# Mutating a nanobody against sulfur reduction protein DsrE

Target, sulfur reduction protein DsrE: MADHHYLDNEEKSVVIVMTSGPSTAHRCATPFYIGAILASMEAEVSIFFTMEAVKLAQKGVAESFAAMEGGKTIIEFIRDAKAAGVKLYLCKPAMPGYKLTESDIIEEVDEIANASKMADLILACDKSMFF

Starting nanobody, numbered sequentially: EVQVVESGGGLVQPGGSLRLSCAASGFSLGSSGYAIAWYRQAPGNQHERVAIIFSTGLTFYRDSVKGRFTISRDNAKNTGYLQMNSLKSEDTAVYYCATTIYSSRSGGKPVTYWGQGTQVTVSS

Here is the predicted structure of the unmutated complex.
Amino acid sequence: MADHHYLDNEEKSVVIVMTSGPSTAHRCATPFYIGAILASMEAEVSIFFTMEAVKLAQKGVAESFAAMEGGKTIIEFIRDAKAAGVKLYLCKPAMPGYKLTESDIIEEVDEIANASKMADLILACDKSMFF
Amino acid sequence: EVQVVESGGGLVQPGGSLRLSCAASGFSLGSSGYAIAWYRQAPGNQHERVAIIFSTGLTFYRDSVKGRFTISRDNAKNTGYLQMNSLKSEDTAVYYCATTIYSSRSGGKPVTYWGQGTQVTVSS
Repeated sequence: MADHHYLDNEEKSVVIVMTSGPSTAHRCATPFYIGAILASMEAEVSIFFTMEAVKLAQKGVAESFAAMEGGKTIIEFIRDAKAAGVKLYLCKPAMPGYKLTESDIIEEVDEIANASKMADLILACDKSMFF
Repeated sequence: EVQVVESGGGLVQPGGSLRLSCAASGFSLGSSGYAIAWYRQAPGNQHERVAIIFSTGLTFYRDSVKGRFTISRDNAKNTGYLQMNSLKSEDTAVYYCATTIYSSRSGGKPVTYWGQGTQVTVSS
């Protein structure tokens, strides 16, 4: 995209679909790390939790582990992303399979949403990626 | 209650250096401080973020200051810093510290607190 109205850069929108969860701990930090970087570059960033990644939004889970020994916990990466302005969405249809209700979900989640919301975000964004 | 206070601004010649400080009180950077950012605003311009440091150690810099400015944090002193080297006239602005925290009082949502600003003037 050409920079035609902004001093530094044209604003981009990015959707990150996160599918990895606690069973693949080493995959769980990078989406929030990259999300924070992209938001710091003034992109509009959304992260959509689906599949096993919905467990990262369960209270207590992201606090309990890190992607690598000696590293920050996953909740710290989530909060860094939120501090950078990243929006977090949770796949509602996946919740029953993990026995989750809305009261089980961390407050960092901005919206518990249907698959139509994910499709809308993907169709409207400039870039999408999966983890 | 929660406050952030900037200091270290002043007048300096082009090519000079300044170190800005952002002293936080009313909360702990080490336990609750998730981001420290420096913004600047010159007269007639929109404010812009110059640098940010996250609790994970991730840093990001605006392209125009990359390589010249270094952001850091000292959780033991509850203070963030912006080391500004090789200053140019274009760096003249009021610099603001912004700190984003999470606490039980914020209900799981980030809250950003701003300082009052410190003037940096780069002039021969």

Every structure and binding outcome described here was computed rather than measured.

## F60Y+V111Q

F60Y+V111Q appeared to improve predicted binding. The starting nanobody had no reliable placement on DsrE, whereas this design docked with Y60, in CDR2, against target S40 and M41. Q111 in CDR3 made no lasting contact. Tyrosine plausibly suited that partly polar, partly greasy patch, but neither mutation was tested alone. The design became the current lead.

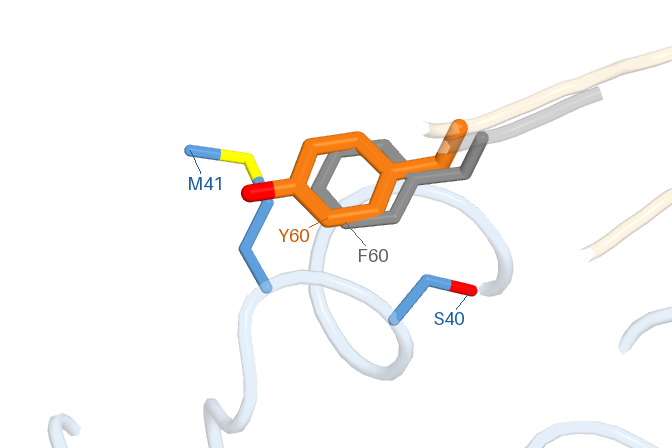
F60Y beside target S40 and M41, with the old side chain gray, the new one orange and target residues blue. Only one of the repeated predictions is pictured each time, with dashes for its possible hydrogen bonds; a bond that most other predictions lack is treated as absent in the text.

## F54L+Y60F+P110A

Due to F54L+Y60F+P110A, the modelled interaction was undermined. In the current lead, binder F54 lay against target A36, D80 and A84, Y60 covered S40 and M41, and P110 grazed K82 and A83. The mutant could not be placed with confidence. Losing the ring at 54, the hydroxyl at 60 or proline's rigidity could each have mattered, and none of the mutations was kept.

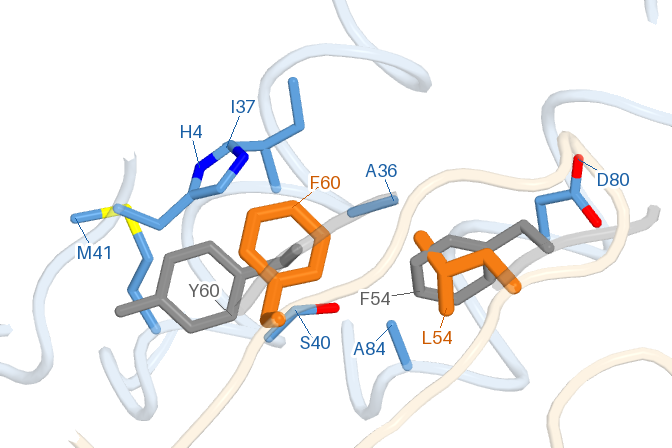
Y60F and F54L with target A36, S40, M41, D80 and A84.

## I52L+F54Y+Y102F

I52L+F54Y+Y102F was worth a look because it severely impaired predicted binding, conservative as the mutations were. Binder I52 had brushed target S40, and Y102 had rested on target R79 and E108, but no convincing complex remained. F54Y may have pushed a hydroxyl into a snug, alanine-lined site, while Y102F removed one from charged surroundings. The current lead stood.

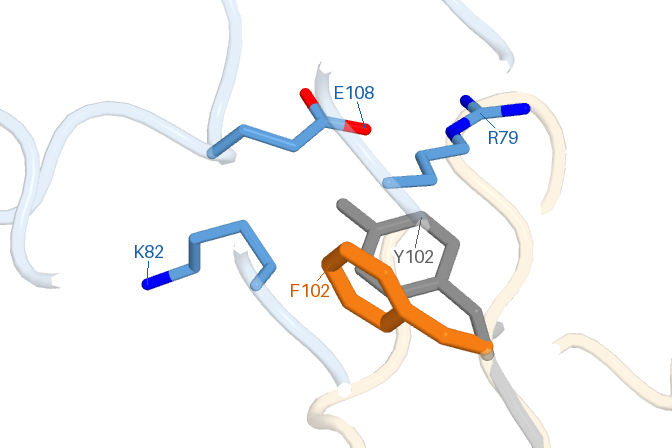
Y102F laid onto the current lead's pose, near target R79, K82 and E108.

## I52Q+F54W+S55D

The bottom line on I52Q+F54W+S55D was much poorer predicted binding. Binder S55 had hydrogen-bonded to target D80, so aspartate would have set two negative charges side by side. Tryptophan may also have overfilled the F54 site, and glutamine made position 52 polar. Any of these could explain the lack of a settled pose, and the design was dropped.

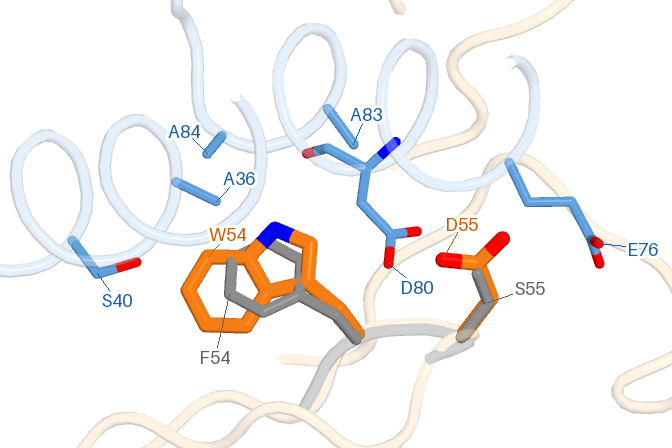
F54W and S55D superimposed on the current lead's pose, with target A36, S40, E76, D80 and A84.

## P110L

The complex bearing P110L was predicted to be far looser than that of the current lead. Binder P110 had only skimmed target K82 and A83, too little contact to explain why docking became unreliable. Proline may have held CDR3 in shape, or leucine may have been too bulky. Proline stayed.

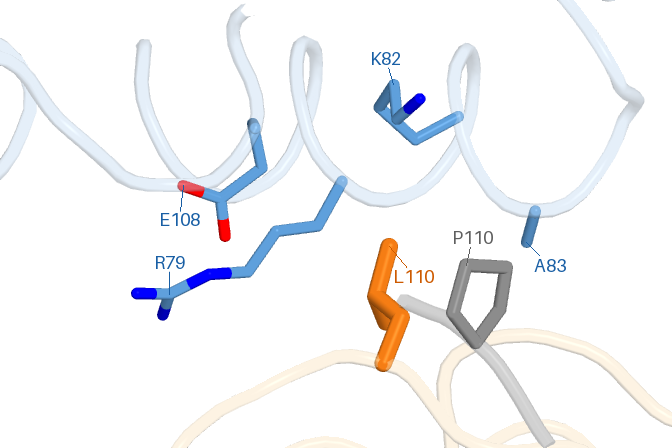
P110L with target R79, K82, A83 and E108.

## F54R+T56K

For this binder, F54R+T56K greatly hindered modelled binding. Binder T56 had nestled against target K72, F77 and D80, making two hydrogen bonds to D80, one through the backbone. Lysine removed its hydroxyl and brought positive charge near K72, while arginine put a charge where F54 had met two alanines. Either could have cost the design its defined pose, and neither was retained.

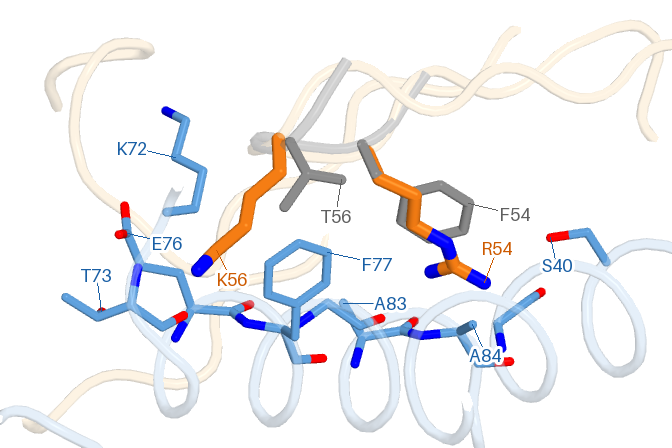
F54R and T56K laid onto the current lead's pose, with target A36, K72, F77, D80 and A84.

## S55W

S55W appeared to impair predicted binding badly. The binder lost the serine that had hydrogen-bonded to target D80, and no dependable complex emerged. A bulky indole was probably a poor substitute so close to that helix, and serine was kept.

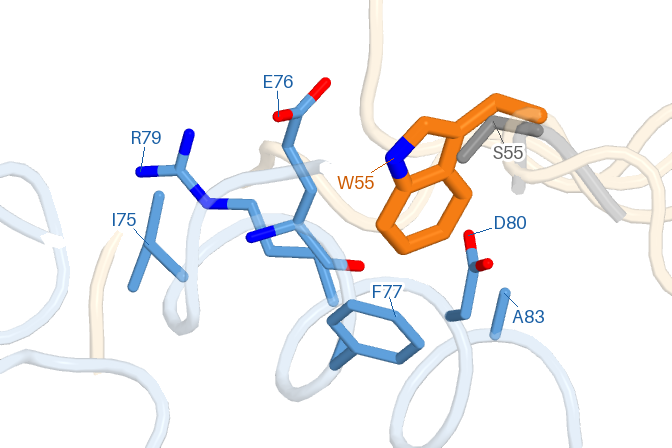
S55W overlaid on the current lead's pose, near target E76, F77, R79 and D80.

## L58Y+T100S+S104P

Due to L58Y+T100S+S104P, the computed interaction was reinforced. Binder L58 had touched target Y33 and I37, whereas Y58 met Y33 and F77, forming an aromatic cluster. Binder S100 touched target A83 more lightly than threonine had, T56 lost its packing against D80, and position 104 made no persistent contact before or after. The cluster may have helped, but so might a proline stiffening CDR3. All three mutations entered the current lead.

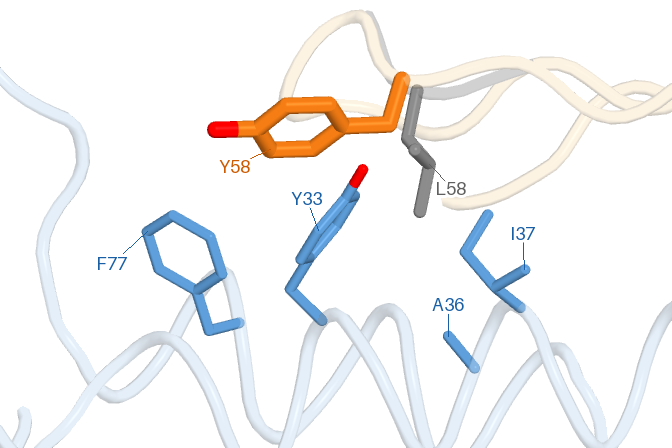
L58Y with target Y33, A36, I37 and F77.

## Y34H+F54Y+Y58L

Y34H+F54Y+Y58L deserved a look because it sharply weakened predicted binding. Binder Y34, in CDR1, had leaned on target E76 and R79 and hydrogen-bonded to R79, while Y58 had sat in the aromatic cluster. The mutant had no trustworthy pose and was set aside. F54Y had now featured in two large losses, which cast suspicion on it without isolating it.

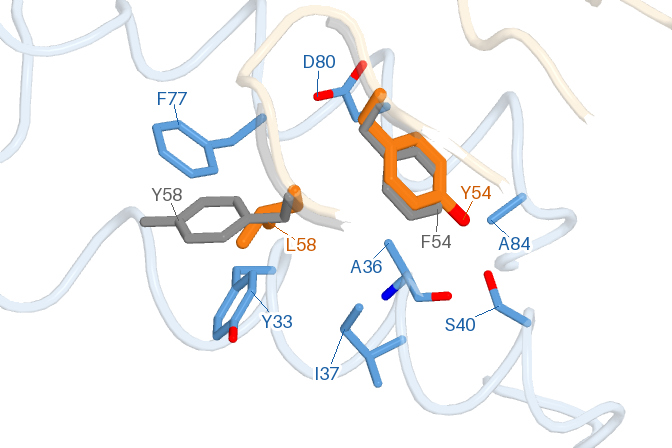
F54Y and Y58L laid onto the current lead's pose, with target Y33, A36, F77, D80 and A84.

## S100G

The bottom line on S100G was far poorer computed binding. Binder S100 had only glanced off target A83, so contacts did not explain the loss of a clear pose. Glycine may have loosened the base of CDR3, where both serine and threonine had been tolerated. The current lead was unchanged.

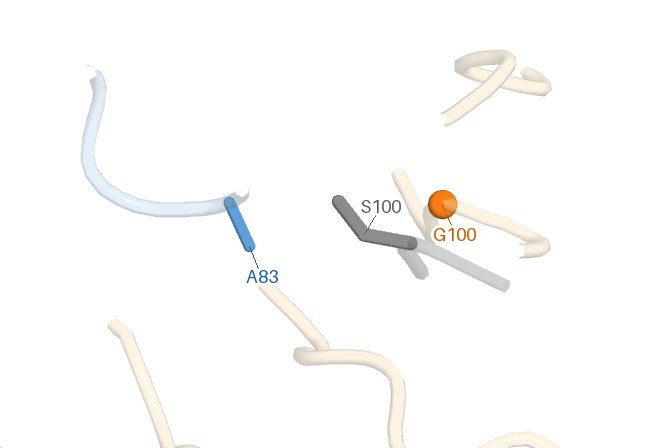
S100G beside target A83.

## S55L

The complex bearing S55L was expected to be much looser than that of the current lead. Binder S55 had held target D80 through backbone and side-chain hydrogen bonds. Leucine offered that carboxylate only hydrocarbon, which probably explained why the design found no consistent placement. It was discarded.

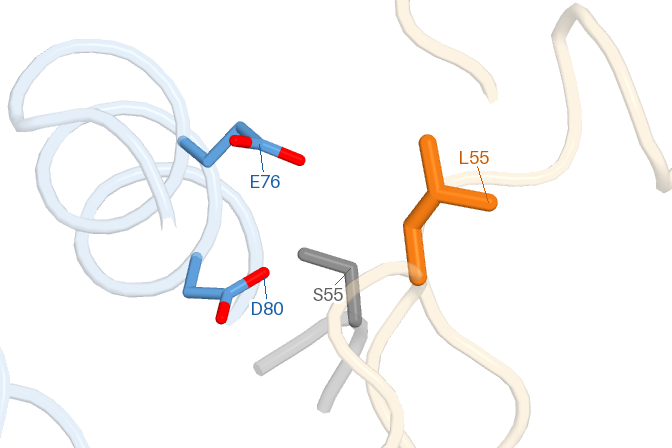
S55L with target E76 and D80.

## S55N+G108K

For this binder, S55N+G108K was roughly neutral for predicted binding. N55 kept only the backbone hydrogen bond to target D80. Binder G108 had brushed target K82, E107 and E108, whereas K108 hydrogen-bonded to the backbone of target V109.

The pose shifted, with binder Y34 and Y102 losing their packing against target R79, and P110 against K82. In exchange, binder T56 settled onto D80, and Y102 met K82 and hydrogen-bonded to the E107 backbone. Polar asparagine thus seemed tolerable where leucine had not been, although K108 may have compensated. Neither mutation was carried forward.

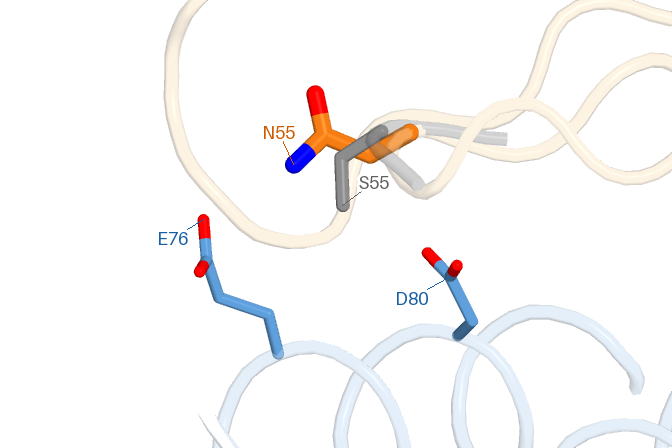
S55N with target E76 and D80.

## Y34R

Y34R appeared to improve predicted binding. Arginine gave up tyrosine's contacts with target E76 and R79 and only grazed D80. Binder S32 took over, resting on both and hydrogen-bonding to R79, while binder Y60 and P110 lost packing against target S40 and K82, respectively. The gain may have come from letting S32 approach, or from positive charge near acidic E76 and D80. This design became the current lead.

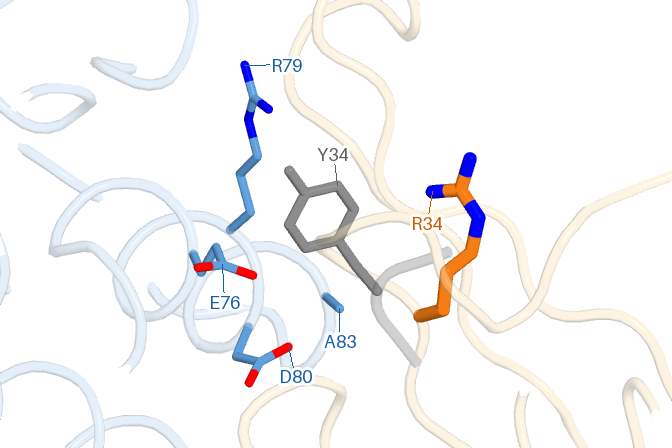
Y34R with target E76, R79, D80 and A83.

## G33R

Due to G33R, the modelled interaction was severely undermined. Binder G33 had lain just within reach of target R79, D80 and A83, and with arginine there the nanobody no longer docked convincingly. There was probably no room for a long side chain, or the loop needed glycine's backbone freedom. Glycine stayed.

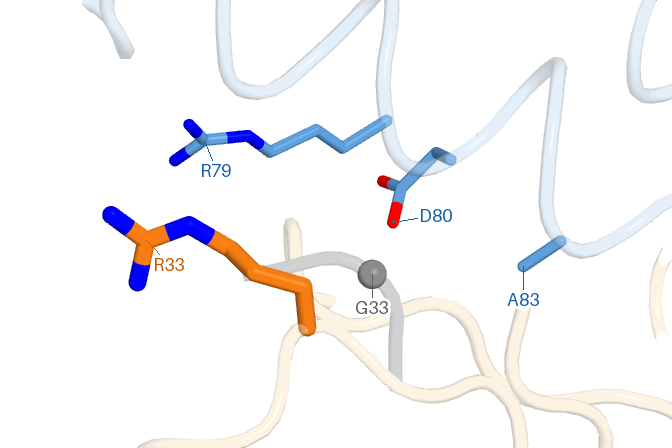
G33R with target R79, D80 and A83.

## Y58I

Y58I was worth a look because it improved predicted binding. Isoleucine reached target Y33, I37 and F77 together, whereas leucine had missed F77 and tyrosine I37, suggesting that hydrophobic shape mattered more than aromaticity. Binder Y60 traded target I37 for S40, and S100 exchanged packing against A83 for a hydrogen bond to its backbone. Binder S55 retained only its backbone bond to D80. The mutation was kept.

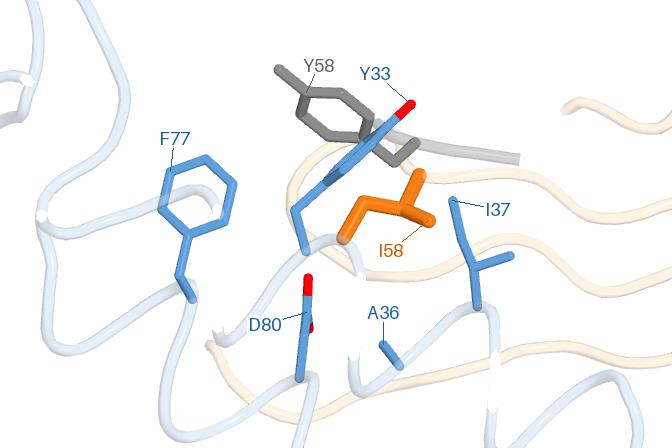
Y58I with target Y33, A36, I37, F77 and D80.

## Y34R+L58I+F60Y+T100S+S104P+V111Q

The best design carried these six mutations relative to the start. Its predicted binding was far better than the starting nanobody's, and its interface was modelled with confidence.

Final sequence: EVQVVESGGGLVQPGGSLRLSCAASGFSLGSSGRAIAWYRQAPGNQHERVAIIFSTGITYYRDSVKGRFTISRDNAKNTGYLQMNSLKSEDTAVYYCATSIYSPRSGGKPQTYWGQGTQVTVSS

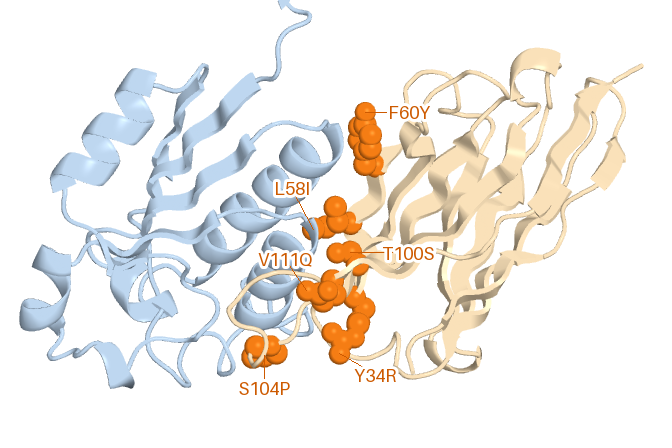
The final complex, with the target pale blue, the binder pale orange and side chains that differ from the start as orange spheres.

## What the predictions favored against DsrE

CDR2 carried much of the modelled interface, lying across the target's helices. The predictions favored small polar residues, S55 and T56, hydrogen-bonding to target D80, and phenylalanine at binder position 54 against A36 and A84. They preferred isoleucine at 58 for the target's Y33, I37 and F77 patch, and tyrosine at 60 over S40 and M41, with framework R49 also engaging S40. Positions 54, 56 and 60 were never mutated alone, so those preferences were less certain.

In the other loops, the predictions favored arginine at 34, with neighboring S32 meeting target E76 and R79. Binder Y102 spanned target R79, K82, A83 and E108, while binder S100 and P110 contacted A83 and G108 hydrogen-bonded to K82.

They disfavored large hydrophobic side chains at binder position 55, arginine at 33, glycine at 100 and leucine at 110. The last three replaced residues that had scarcely touched DsrE, so light contact was no sign that a position was free to change.